The starting design was an antibody Fv of 220 residues, set against a cyclophilin-like fold protein from Staphylococcus.

Target sequence (possibly a single domain): MELTMKEINNNEKYHNFSQNFSTNPQFMKQINKGDIMLYQDNCLVIFYKDFKTNIKYTPIGKINNMENLGIINHSSEITVSFKI

Starting design: VH: DVQLQESGPSLVKPSQTLSLTCSVTGDSVEKQYWSWIRKFPGNRLEYMGFVLYGDGPIYNPSLKSRISITRDTSKNQYYLDLNSVTTEDTATYYCANVNLEYWGQGTLVTVSA VL: DIVLTQSPATLSVTPGNSVSLSCRASQSVDDFLHWYQQKSHESPRLLIKYASTLESGIPSRFSGSGSGTDFTLSINSVETEDFGMYFCQQSYTNPQTFGGGTKLEIK

Backbone model:
């Protein structure tokens, strides 16, 4: 699966799906670089900085590829490939 | 650097829709999370709602059937629509980012027949 | 909704003295409690975020403390420009809510 991710807040990239997913919203309080979260039921978010937040997310996973995180910081849009 | 300015009518009749614009300069409207807050006579502040990630708004439940917050990236603006207003919606309306670090100057909207 | 109760409603102080303003939440908001100043004819100004973190550009005579339900804004050696309204605000749950405010006025 290949997704085009948009920049927001100088911390994260997001993609809005046209379908909804199951959620388990949690107060994360601390976001860490590489975290992957679902906002509400259709917005996938990839974070590329550490920061504190009051937004609830459903945890999805975490990216461990450090090389691509630098590219994320310098791009307004990126295309991300996910393997199932 | 970031500046916010509210604009819109100062007088709205009951049962109409209150529509306000926030013009953003010094940053792109799609690069921040944006909110609306209002201050009633008597110094009571109410957080009306905010929008995240393009289409994921979070509204104050007391307003959820009446409120809409939208944006237009080509104009670098975002908007408040409040339907079916009453005199109890008379307030000063502020636009701000979601963390309330940057505030507009506020615009008084009076709802009167 | 989480109710924030600020006390006192009005606080009269002579410049140079120190004051403390209270904010009590009806249930825990952890440290998601923020403080604002609003002077006449101005927009609110963020002073303290997350209970105790001083916002950039705010004088160090302002400080915040507390967690959970009881929070305090302290102003050491009040200056004449400090008079005005002070509000607390919680961002822990939707709807986000504000306290009723404390008016700081010259004695």
């Amino acid at each position: 699966m290949e997704l085009t991710m948009k920049e927001i807040n100088n911390n994260e990239k997001y993609h809005n799906f046209s379908q909804n997913f199951s959620t388990n919203p949690q107060f994360m309080k601390q976001i860490n670089k590489g975290d992957i979260m679902l906002y509400q039921d259709n917005c996938l978010v990839i974070f590329y900085k550490d920061f504190k937040t009051n937004i609830k997310y459903t945890p999805i996973g975490k990216i461990n590829n450090m090389e691509n995180l630098g590219i994320i910081n310098h791009s307004s849009e990126i295309t991300v490939s996910f393997k199932i | 650097d970031v500046q916010l300015q509210e604009s819109g009518p100062s007088l709205v009749k009951p049962s109409q829709t209150l529509s306000l614009t926030c013009s953003v300069t010094g940053d792109s409207v799609e690069k921040q999370y944006w909110s609306w807050i209002r201050k009633f006579p008597g110094n009571r502040l109410e957080y009306m709602g905010f929008v995240l990630y393009g289409d994921g708004p979070i509204y104050n439940p007391s307003l959820k059937s009446r409120i809409s917050i939208t944006r237009d990236t080509s104009k670098n603006q975002y908007y408040l629509d409040l339907n079916s207003v009453t005199t109890e919606d008379t307030a000063t309306y502020y636009c701000a980012n979601v963390n309330l670090e940057y505030w507009g100057q506020g615009t008084l909207v009076t709802v009167s027949a | 909704d989480i109710v924030l109760t600020q006390s006192p409603a009005t606080l009269s102080v002579t410049p140079g003295n120190s004051v403390s303003l209270s904010c009590r939440a009806s249930q825990s908001v952890d440290d998601f409690l923020h403080w604002y100043q609003q002077k006449s004819h101005e927009s609110p100004r963020l002073l303290i975020k997350y209970a105790s973190t001083l916002e950039s550009g705010i004088p160090s005579r302002f400080s915040g403390s507390g967690s959970g339900t009881d929070f305090t804004l302290s102003i050491n050696s009040v200056e004449t420009e400090d008079f005005g309204m002070y509000f607390c605000q919680q961002s822990y749950t939707n709807p986000q809510t504000f306290g009723g405010g404390t008016k700081l006025e010259i004695k």

All structures and outcomes here were computed, and none was tested experimentally. Binder residues carry H: for the heavy chain or L: for the light, and target residues have no prefix. Numbering is sequential along each chain.

In CDR-H1, H:Tyr33 lay against Ile8 and Asn9, while CDR-H2 covered a surface that included Tyr14, Tyr39 and Ile55. The light chain met the target's loops, with aromatic rings against Phe27, Lys29 and Lys52 to Asn54. Salt bridges joined L:Asp30 to Lys29 and L:Asp31 to Lys52. Each trial edited the best design so far, called the parent.

Trial 1 made H:G56N/L:Q96E. The backbone of H:Gly56 had hydrogen-bonded to Tyr39, and L:Gln96 had grazed Asn54. The pair improved predicted binding and was carried forward. H:Asn56 rested against Tyr39 and L:Glu96 hydrogen-bonded to Asn54, so either edit could have contributed.

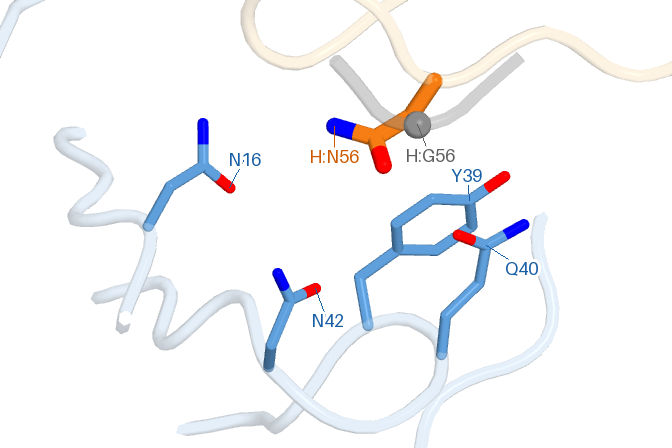
H:G56N near Asn16, Tyr39, Gln40 and Asn42, with the old residue in gray, the new in orange and the target in blue. Throughout, dashed lines are the polar contacts of just the one model drawn; the text counts only contacts that most of the models share.

Trial 2 made H:G54N, at a glycine that had brushed Tyr14. Predicted affinity stayed about level, and the parent was kept. H:Asn54 met Tyr39 and hydrogen-bonded to Gln40 and Asn42, while H:Asn56 shifted from Tyr39 to Gln40. The gains may have been offset by that shift or by the cost of stripping water from polar groups.

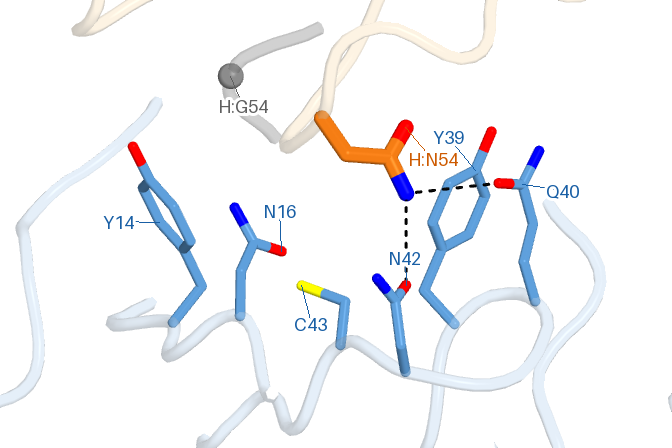
H:G54N near Tyr14, Tyr39, Gln40 and Asn42.

Trial 3 made H:Y53W. The tyrosine had nestled among Ile8, Glu12, Tyr14, Tyr39, Cys43, Val45 and Tyr57, hydrogen-bonding to Glu12 and Tyr57. The edit gave a far lower computed affinity and was dropped. The binder could no longer be placed reliably, which suggested that the larger indole ring did not fit this pocket.

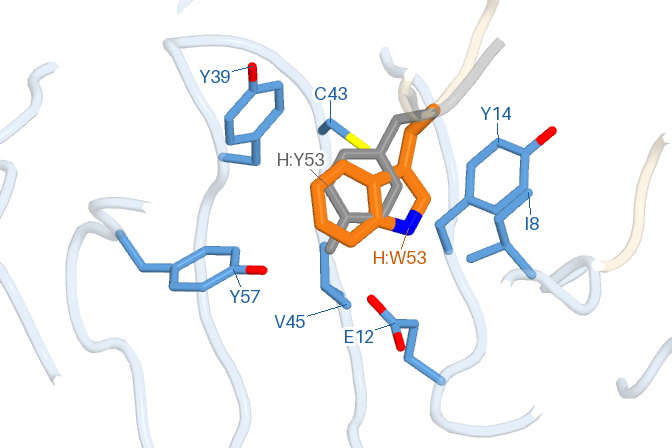
H:Y53W among Ile8, Glu12, Tyr14, Tyr39 and Tyr57.

Trial 4 combined H:K31R/H:G54N/H:V98K. H:Lys31 had shared a backbone hydrogen bond with Asn9, H:Gly54 had brushed Tyr14, and H:Val98 in CDR-H3 had lacked a steady partner. Carrying these edits, the binder was predicted to bind better and became the parent. H:Arg31 kept the backbone bond and reached Glu7, H:Asn54 repeated its trial 2 contacts, and H:Lys98 hydrogen-bonded to the target's Asn54 while lying along Ile55. Lysine's long stem and polar tip plausibly suited that spot, although its effect was not isolated.

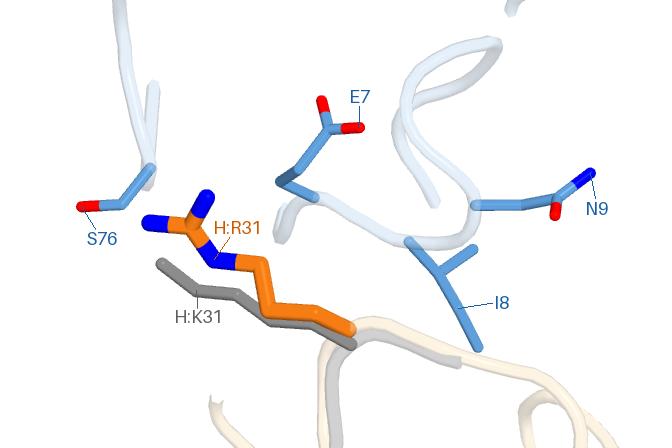
H:K31R near Glu7, Ile8 and Asn9.

Trial 5 made L:D31Y/L:Y92D. L:Asp31 had paired with Lys52, and L:Tyr92 had leaned on Phe27 and Lys29. The modelled grip loosened, and the parent stood. L:Tyr31 touched Lys52 without a salt bridge, L:Asp92 made only glancing contacts, and L:Phe32 lost Phe27. The missing charge pair and the reduced aromatic cover were both plausible causes.

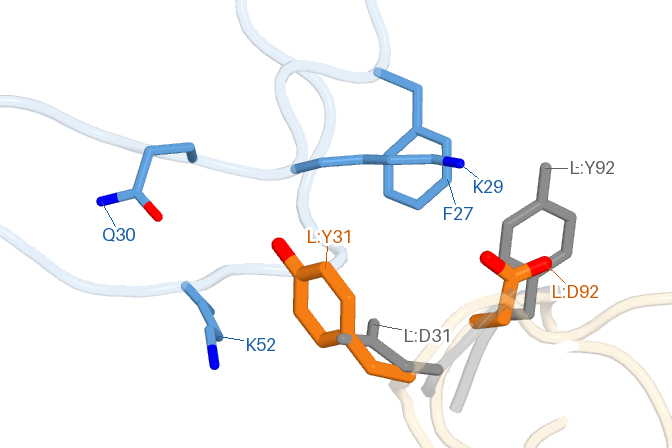
L:D31Y/L:Y92D near Phe27, Lys29 and Lys52.

Trial 6 made H:Y53N/L:Y92T, replacing the pocket tyrosine and the one against Phe27 and Lys29. The edits worsened predicted binding and were discarded. H:Asn53 only skimmed Tyr14, Asn16 and Cys43, and L:Thr92 scarcely reached Phe27. Although H:Tyr33 gained Ile55, the small polar replacements probably left too much nonpolar surface uncovered.

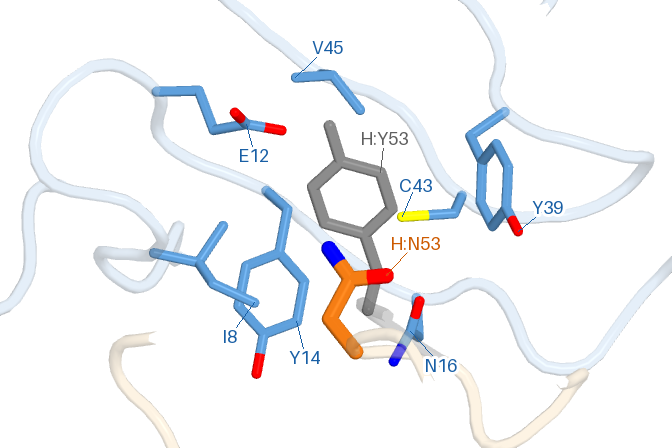
H:Y53N among Ile8, Tyr14, Asn16, Tyr39 and Cys43.

Trial 7 combined H:Y53L/H:I58P/L:S91T. H:Tyr53 had filled the pocket, H:Ile58 had grazed Tyr39 and Gln40, and the L:Ser91 backbone had bonded to Asn54. Predicted affinity was roughly retained, and the parent remained. H:Leu53 lay against Tyr14, while the other replacements kept their predecessors' contacts. The tyrosine's wider network thus appeared dispensable, at least in this combination.

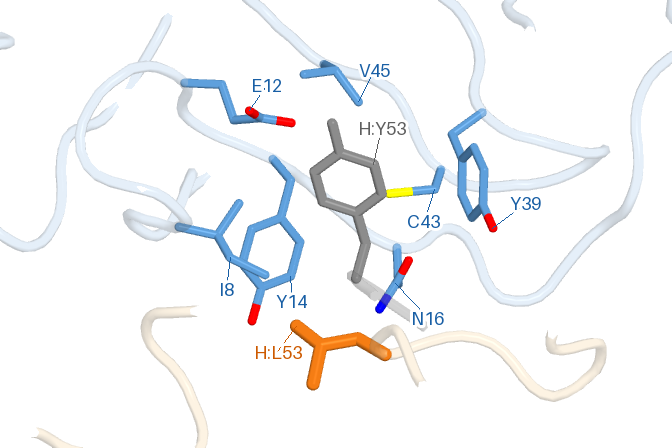
H:Y53L among Ile8, Glu12, Tyr14 and Tyr39.

Trial 8 made L:F32I/L:Y92K. Both rings had contacted Phe27 and Lys29, and L:Phe32 had also covered Thr53 and Asn54. Together the edits severely compromised computed affinity and were dropped. No dependable binding arrangement emerged. Removing both rings may have dismantled the light chain's contact surface, and a lysine near Lys29 may have added repulsion.

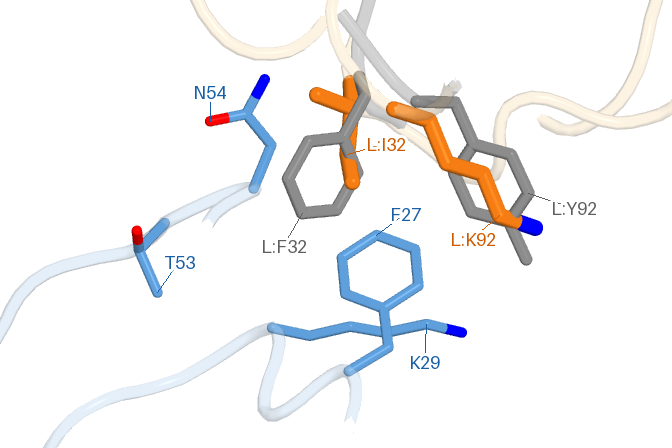
L:F32I/L:Y92K laid onto the parent's pose, near Phe27, Lys29, Thr53 and Asn54.

Trial 9 combined H:L52P/L:D31Y/L:F32L. H:Leu52 had rested on Tyr39 and Ile55, L:Asp31 had paired with Lys52, and L:Phe32 had spanned the loops bearing Phe27 and Asn54. With these edits, the binder was expected to bind far worse, and the parent stood. Its position was too uncertain for contacts to explain the loss, though proline could have distorted CDR-H2 while the light chain gave up a charge and a ring.

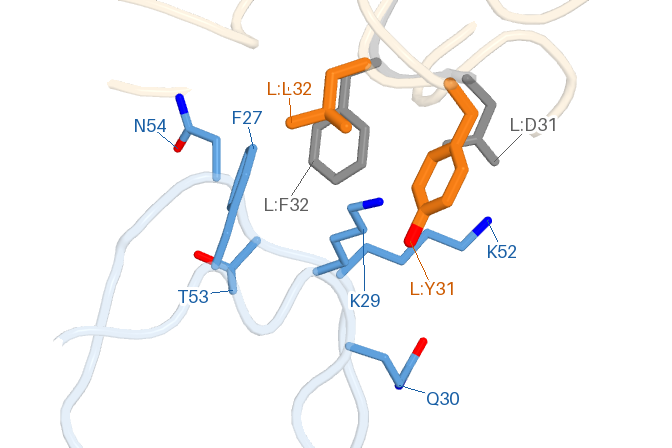
L:D31Y/L:F32L near Phe27, Lys29, Lys52 and Asn54.

Trial 10 made H:R31Q/L:Y92H. H:Arg31 had touched Glu7 and bonded to Asn9, and L:Tyr92 had met Phe27 and Lys29. The modelled grip was about the same, so the parent was kept. H:Gln31 held the backbone bond without reaching Glu7, and L:His92 kept only Phe27. The lost contacts seemed minor, and a smaller ring apparently sufficed against Phe27.

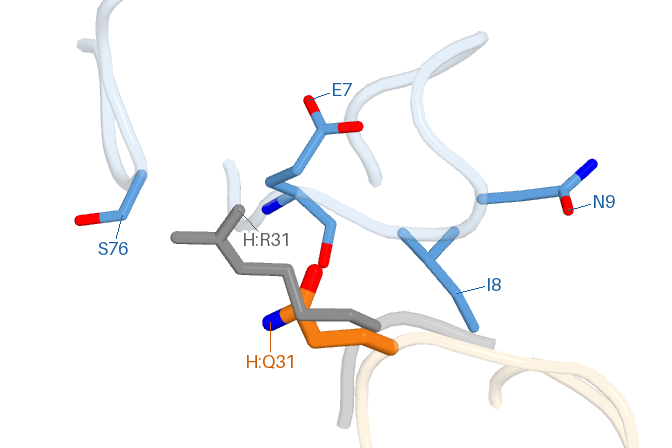
H:R31Q near Glu7, Ile8 and Asn9.

Trial 11 made H:L52D, at the leucine against Tyr39 and Ile55. The edit improved predicted binding and was carried forward. H:Asp52 stayed against Tyr39 and hydrogen-bonded to it and to Gln40. Nearby, H:Tyr33 gained Ile55 and a backbone bond to Asn9, H:Asn54 bonded to Asn16, and both H:Tyr33 and H:Tyr53 lost their bonds to Glu12. The short carboxylate probably helped by engaging polar groups that leucine could not, although the surrounding rearrangement may also have mattered.

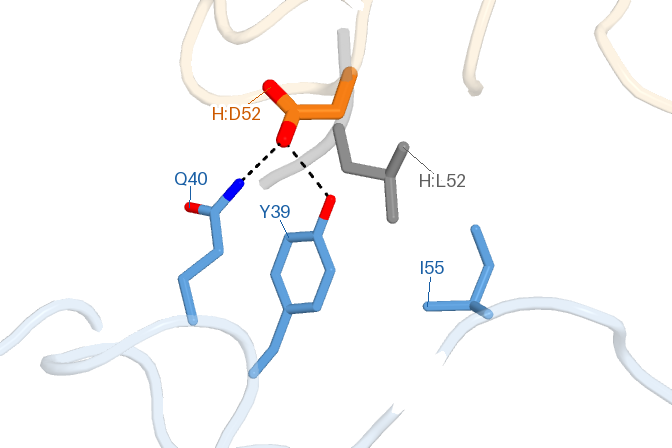
H:L52D near Tyr39, Gln40 and Ile55.

Trial 12 made H:Q32R/H:Y53H. H:Gln32 had grazed Ile8 and Asn9, and H:Tyr53 by then lay against Ile8, Tyr14, Tyr39 and Cys43. Predicted affinity rose, and the variant became the parent. H:Arg32 remained peripheral, and H:His53 kept those pocket contacts except Cys43. The contacts did not explain the gain.

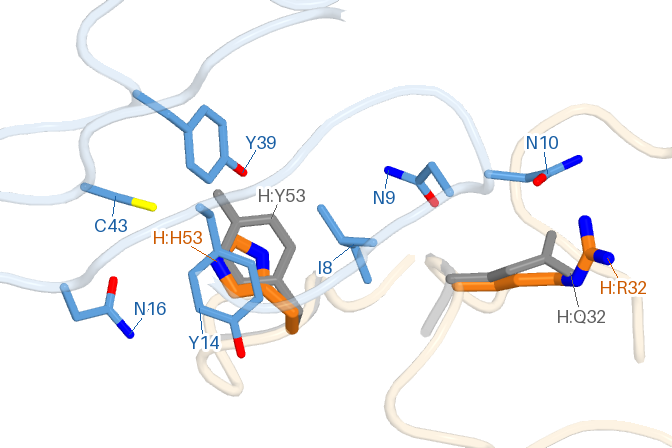
H:Q32R/H:Y53H near Ile8, Asn9, Tyr14 and Tyr39.

Trial 13 combined H:D52H/L:D31Q/L:Y50F. H:Asp52 had bonded to Tyr39 and Gln40, L:Asp31 had paired with Lys52, and L:Tyr50 had lain along that lysine and bonded to its backbone. The edits gave a much lower computed affinity and were discarded. H:His52 still touched Tyr39 and L:Phe50 still touched Lys52, but their hydrogen bonds were gone, and L:Gln31 formed no salt bridge. Contact alone seemed a poor substitute for these polar pairings.

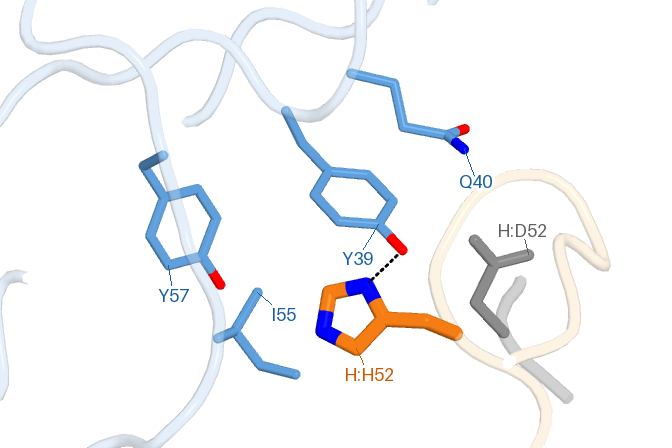
H:D52H near Tyr39, Gln40, Ile55 and Tyr57.

Trial 14 combined H:N54Q/L:D31E/L:F32S. H:Asn54 had bonded to Asn16, L:Asp31 had paired with Lys52, and L:Phe32 had covered Phe27, Lys29, Thr53 and Asn54. Carrying these edits, the binder was predicted to bind far worse, and the parent remained. H:Gln54 bonded to Asn16 and Asn42, and L:Glu31 kept the salt bridge. However, L:Ser32 found no steady partner, and H:Asp52 and H:Asn56 lost their bonds to Gln40. Either loss could have driven the decline.

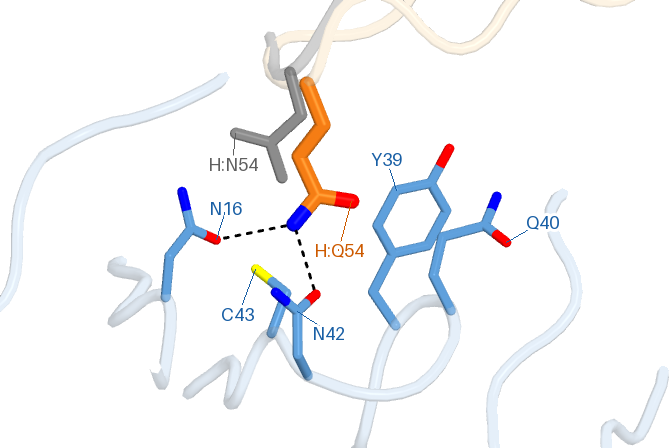
H:N54Q near Asn16, Gln40 and Asn42.

Trial 15 combined H:N54S/L:F32V/L:Y50F, at residues that had engaged Asn16, the loops bearing Phe27 and Asn54, and Lys52, respectively. The modelled grip weakened, and the edits were dropped. H:Ser54 kept the Asn16 bond, L:Val32 reached only Phe27, and L:Phe50 met Lys52 and Thr53 without a hydrogen bond. The target's Asn54 lost its bond to L:Glu96 and gained one to L:Ser91. Thinner light-chain contacts seemed the likeliest cause.

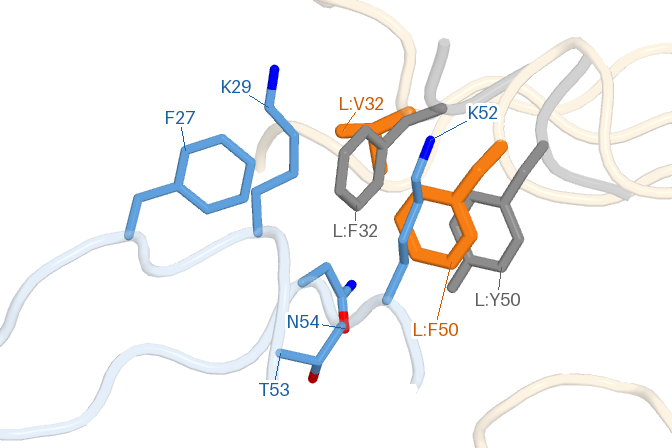
L:F32V/L:Y50F near Phe27, Lys52, Thr53 and Asn54.

Trial 16 combined H:H53Y/H:N56G/H:K98Y. H:His53 had occupied the pocket, H:Asn56 had bonded to Gln40, and H:Lys98 had engaged Asn54 and Ile55. Predicted affinity fell sharply, and the parent stood. H:Tyr53 exchanged Ile8 for Asn16 and Cys43, H:Gly56 hardly reached Gln40, which bonded to H:Asn54 instead, and H:Tyr98 kept the lysine's partners. These modest changes did not readily explain so large a fall, though glycine's flexibility or the lost charge may have contributed.

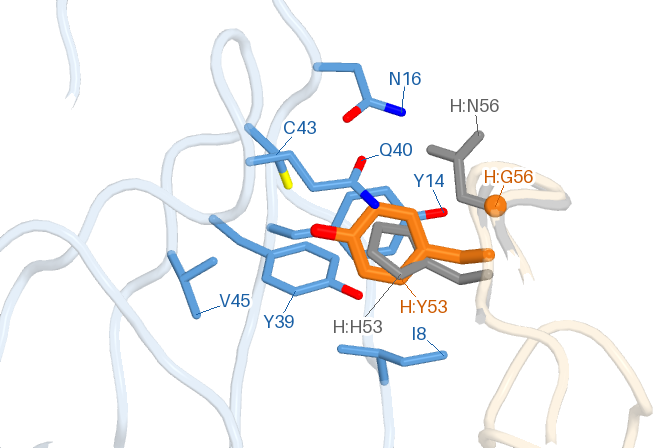
H:H53Y/H:N56G near Ile8, Tyr14, Tyr39 and Gln40.

Trial 17 made H:N56H/L:Y50R. H:Asn56 had bonded to Gln40, and L:Tyr50 to the Lys52 backbone. The pair gave a lower computed affinity and was dropped. H:His56 preserved the Gln40 contacts, whereas L:Arg50 lay against Lys52 without the hydrogen bond. That loss and the neighbouring positive charges may have outweighed new contacts from L:Phe32 to Lys52 and from L:Tyr92 to Lys29.

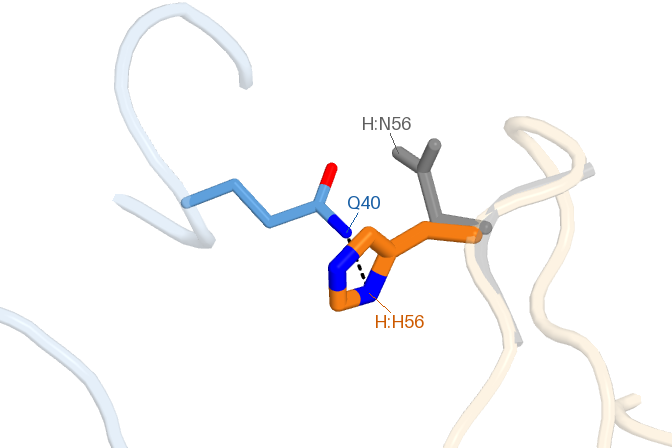
H:N56H beside Gln40.

Trial 18 made H:R31K/H:R32K. H:Arg31 had touched Glu7 and bonded to Asn9, while H:Arg32 had skimmed Ile8 and Asn9. With both lysines, the binder was expected to bind much like the parent, which was kept. The Glu7 contact disappeared and the backbone bond survived, again suggesting that Glu7 mattered little.

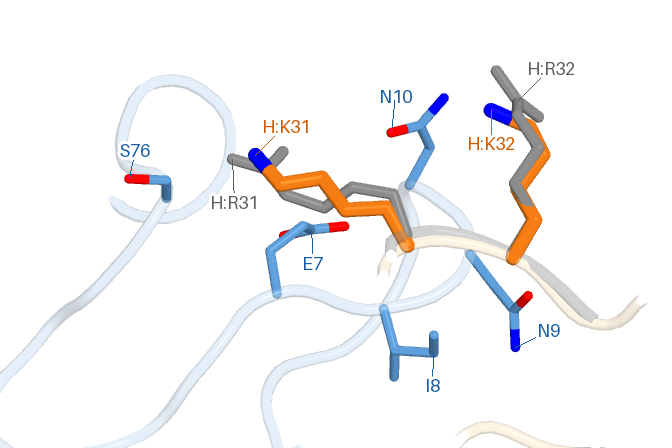
H:R31K/H:R32K near Glu7, Ile8 and Asn9.

The best design came from trial 12. It carried H:K31R/H:Q32R/H:L52D/H:Y53H/H:G54N/H:G56N/H:V98K/L:Q96E and was predicted to bind far better than the start, with a confidently modelled interface.

Final design: VH: DVQLQESGPSLVKPSQTLSLTCSVTGDSVERRYWSWIRKFPGNRLEYMGFVDHNDNPIYNPSLKSRISITRDTSKNQYYLDLNSVTTEDTATYYCANKNLEYWGQGTLVTVSA VL: DIVLTQSPATLSVTPGNSVSLSCRASQSVDDFLHWYQQKSHESPRLLIKYASTLESGIPSRFSGSGSGTDFTLSINSVETEDFGMYFCQQSYTNPETFGGGTKLEIK

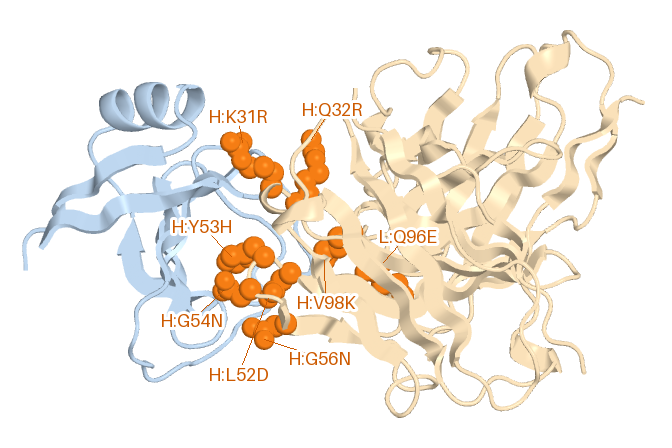
The final complex, with the target in pale blue, the binder in pale orange and side chains that differ from the start as orange spheres.

On the heavy chain, the predictions favored short hydrogen-bonding side chains facing Tyr39, Gln40 and Asn16. H:Asp52 had the clearest support, as the only gain from a lone edit, while H:Asn54 and H:Asn56 entered in combinations. The pocket at Ile8, Tyr14 and Tyr39 accepted H:His53 or H:Tyr53, and leucine in one combination. H:Tyr33, never varied, covered Ile8, Asn9 and Ile55, and H:Lys98 and L:Glu96 supplied long polar side chains to the target's Asn54. H:Arg31, which held Asn9 through its backbone, tolerated substitution.

On the light chain, the predictions favored acids at L:Asp30 and L:Asp31 opposite Lys29 and Lys52, rings at L:Phe32 and L:Tyr92 against Phe27, and L:Tyr50 bonded to the Lys52 backbone. They disfavored tryptophan in the heavy chain's pocket position and, on the evidence of combined edits only, replacing the light-chain rings with nonaromatic residues, removing the acid or adding a positive charge beside Lys52, and giving up the hydrogen bonds from H:Asp52 and H:Asn56 to Gln40.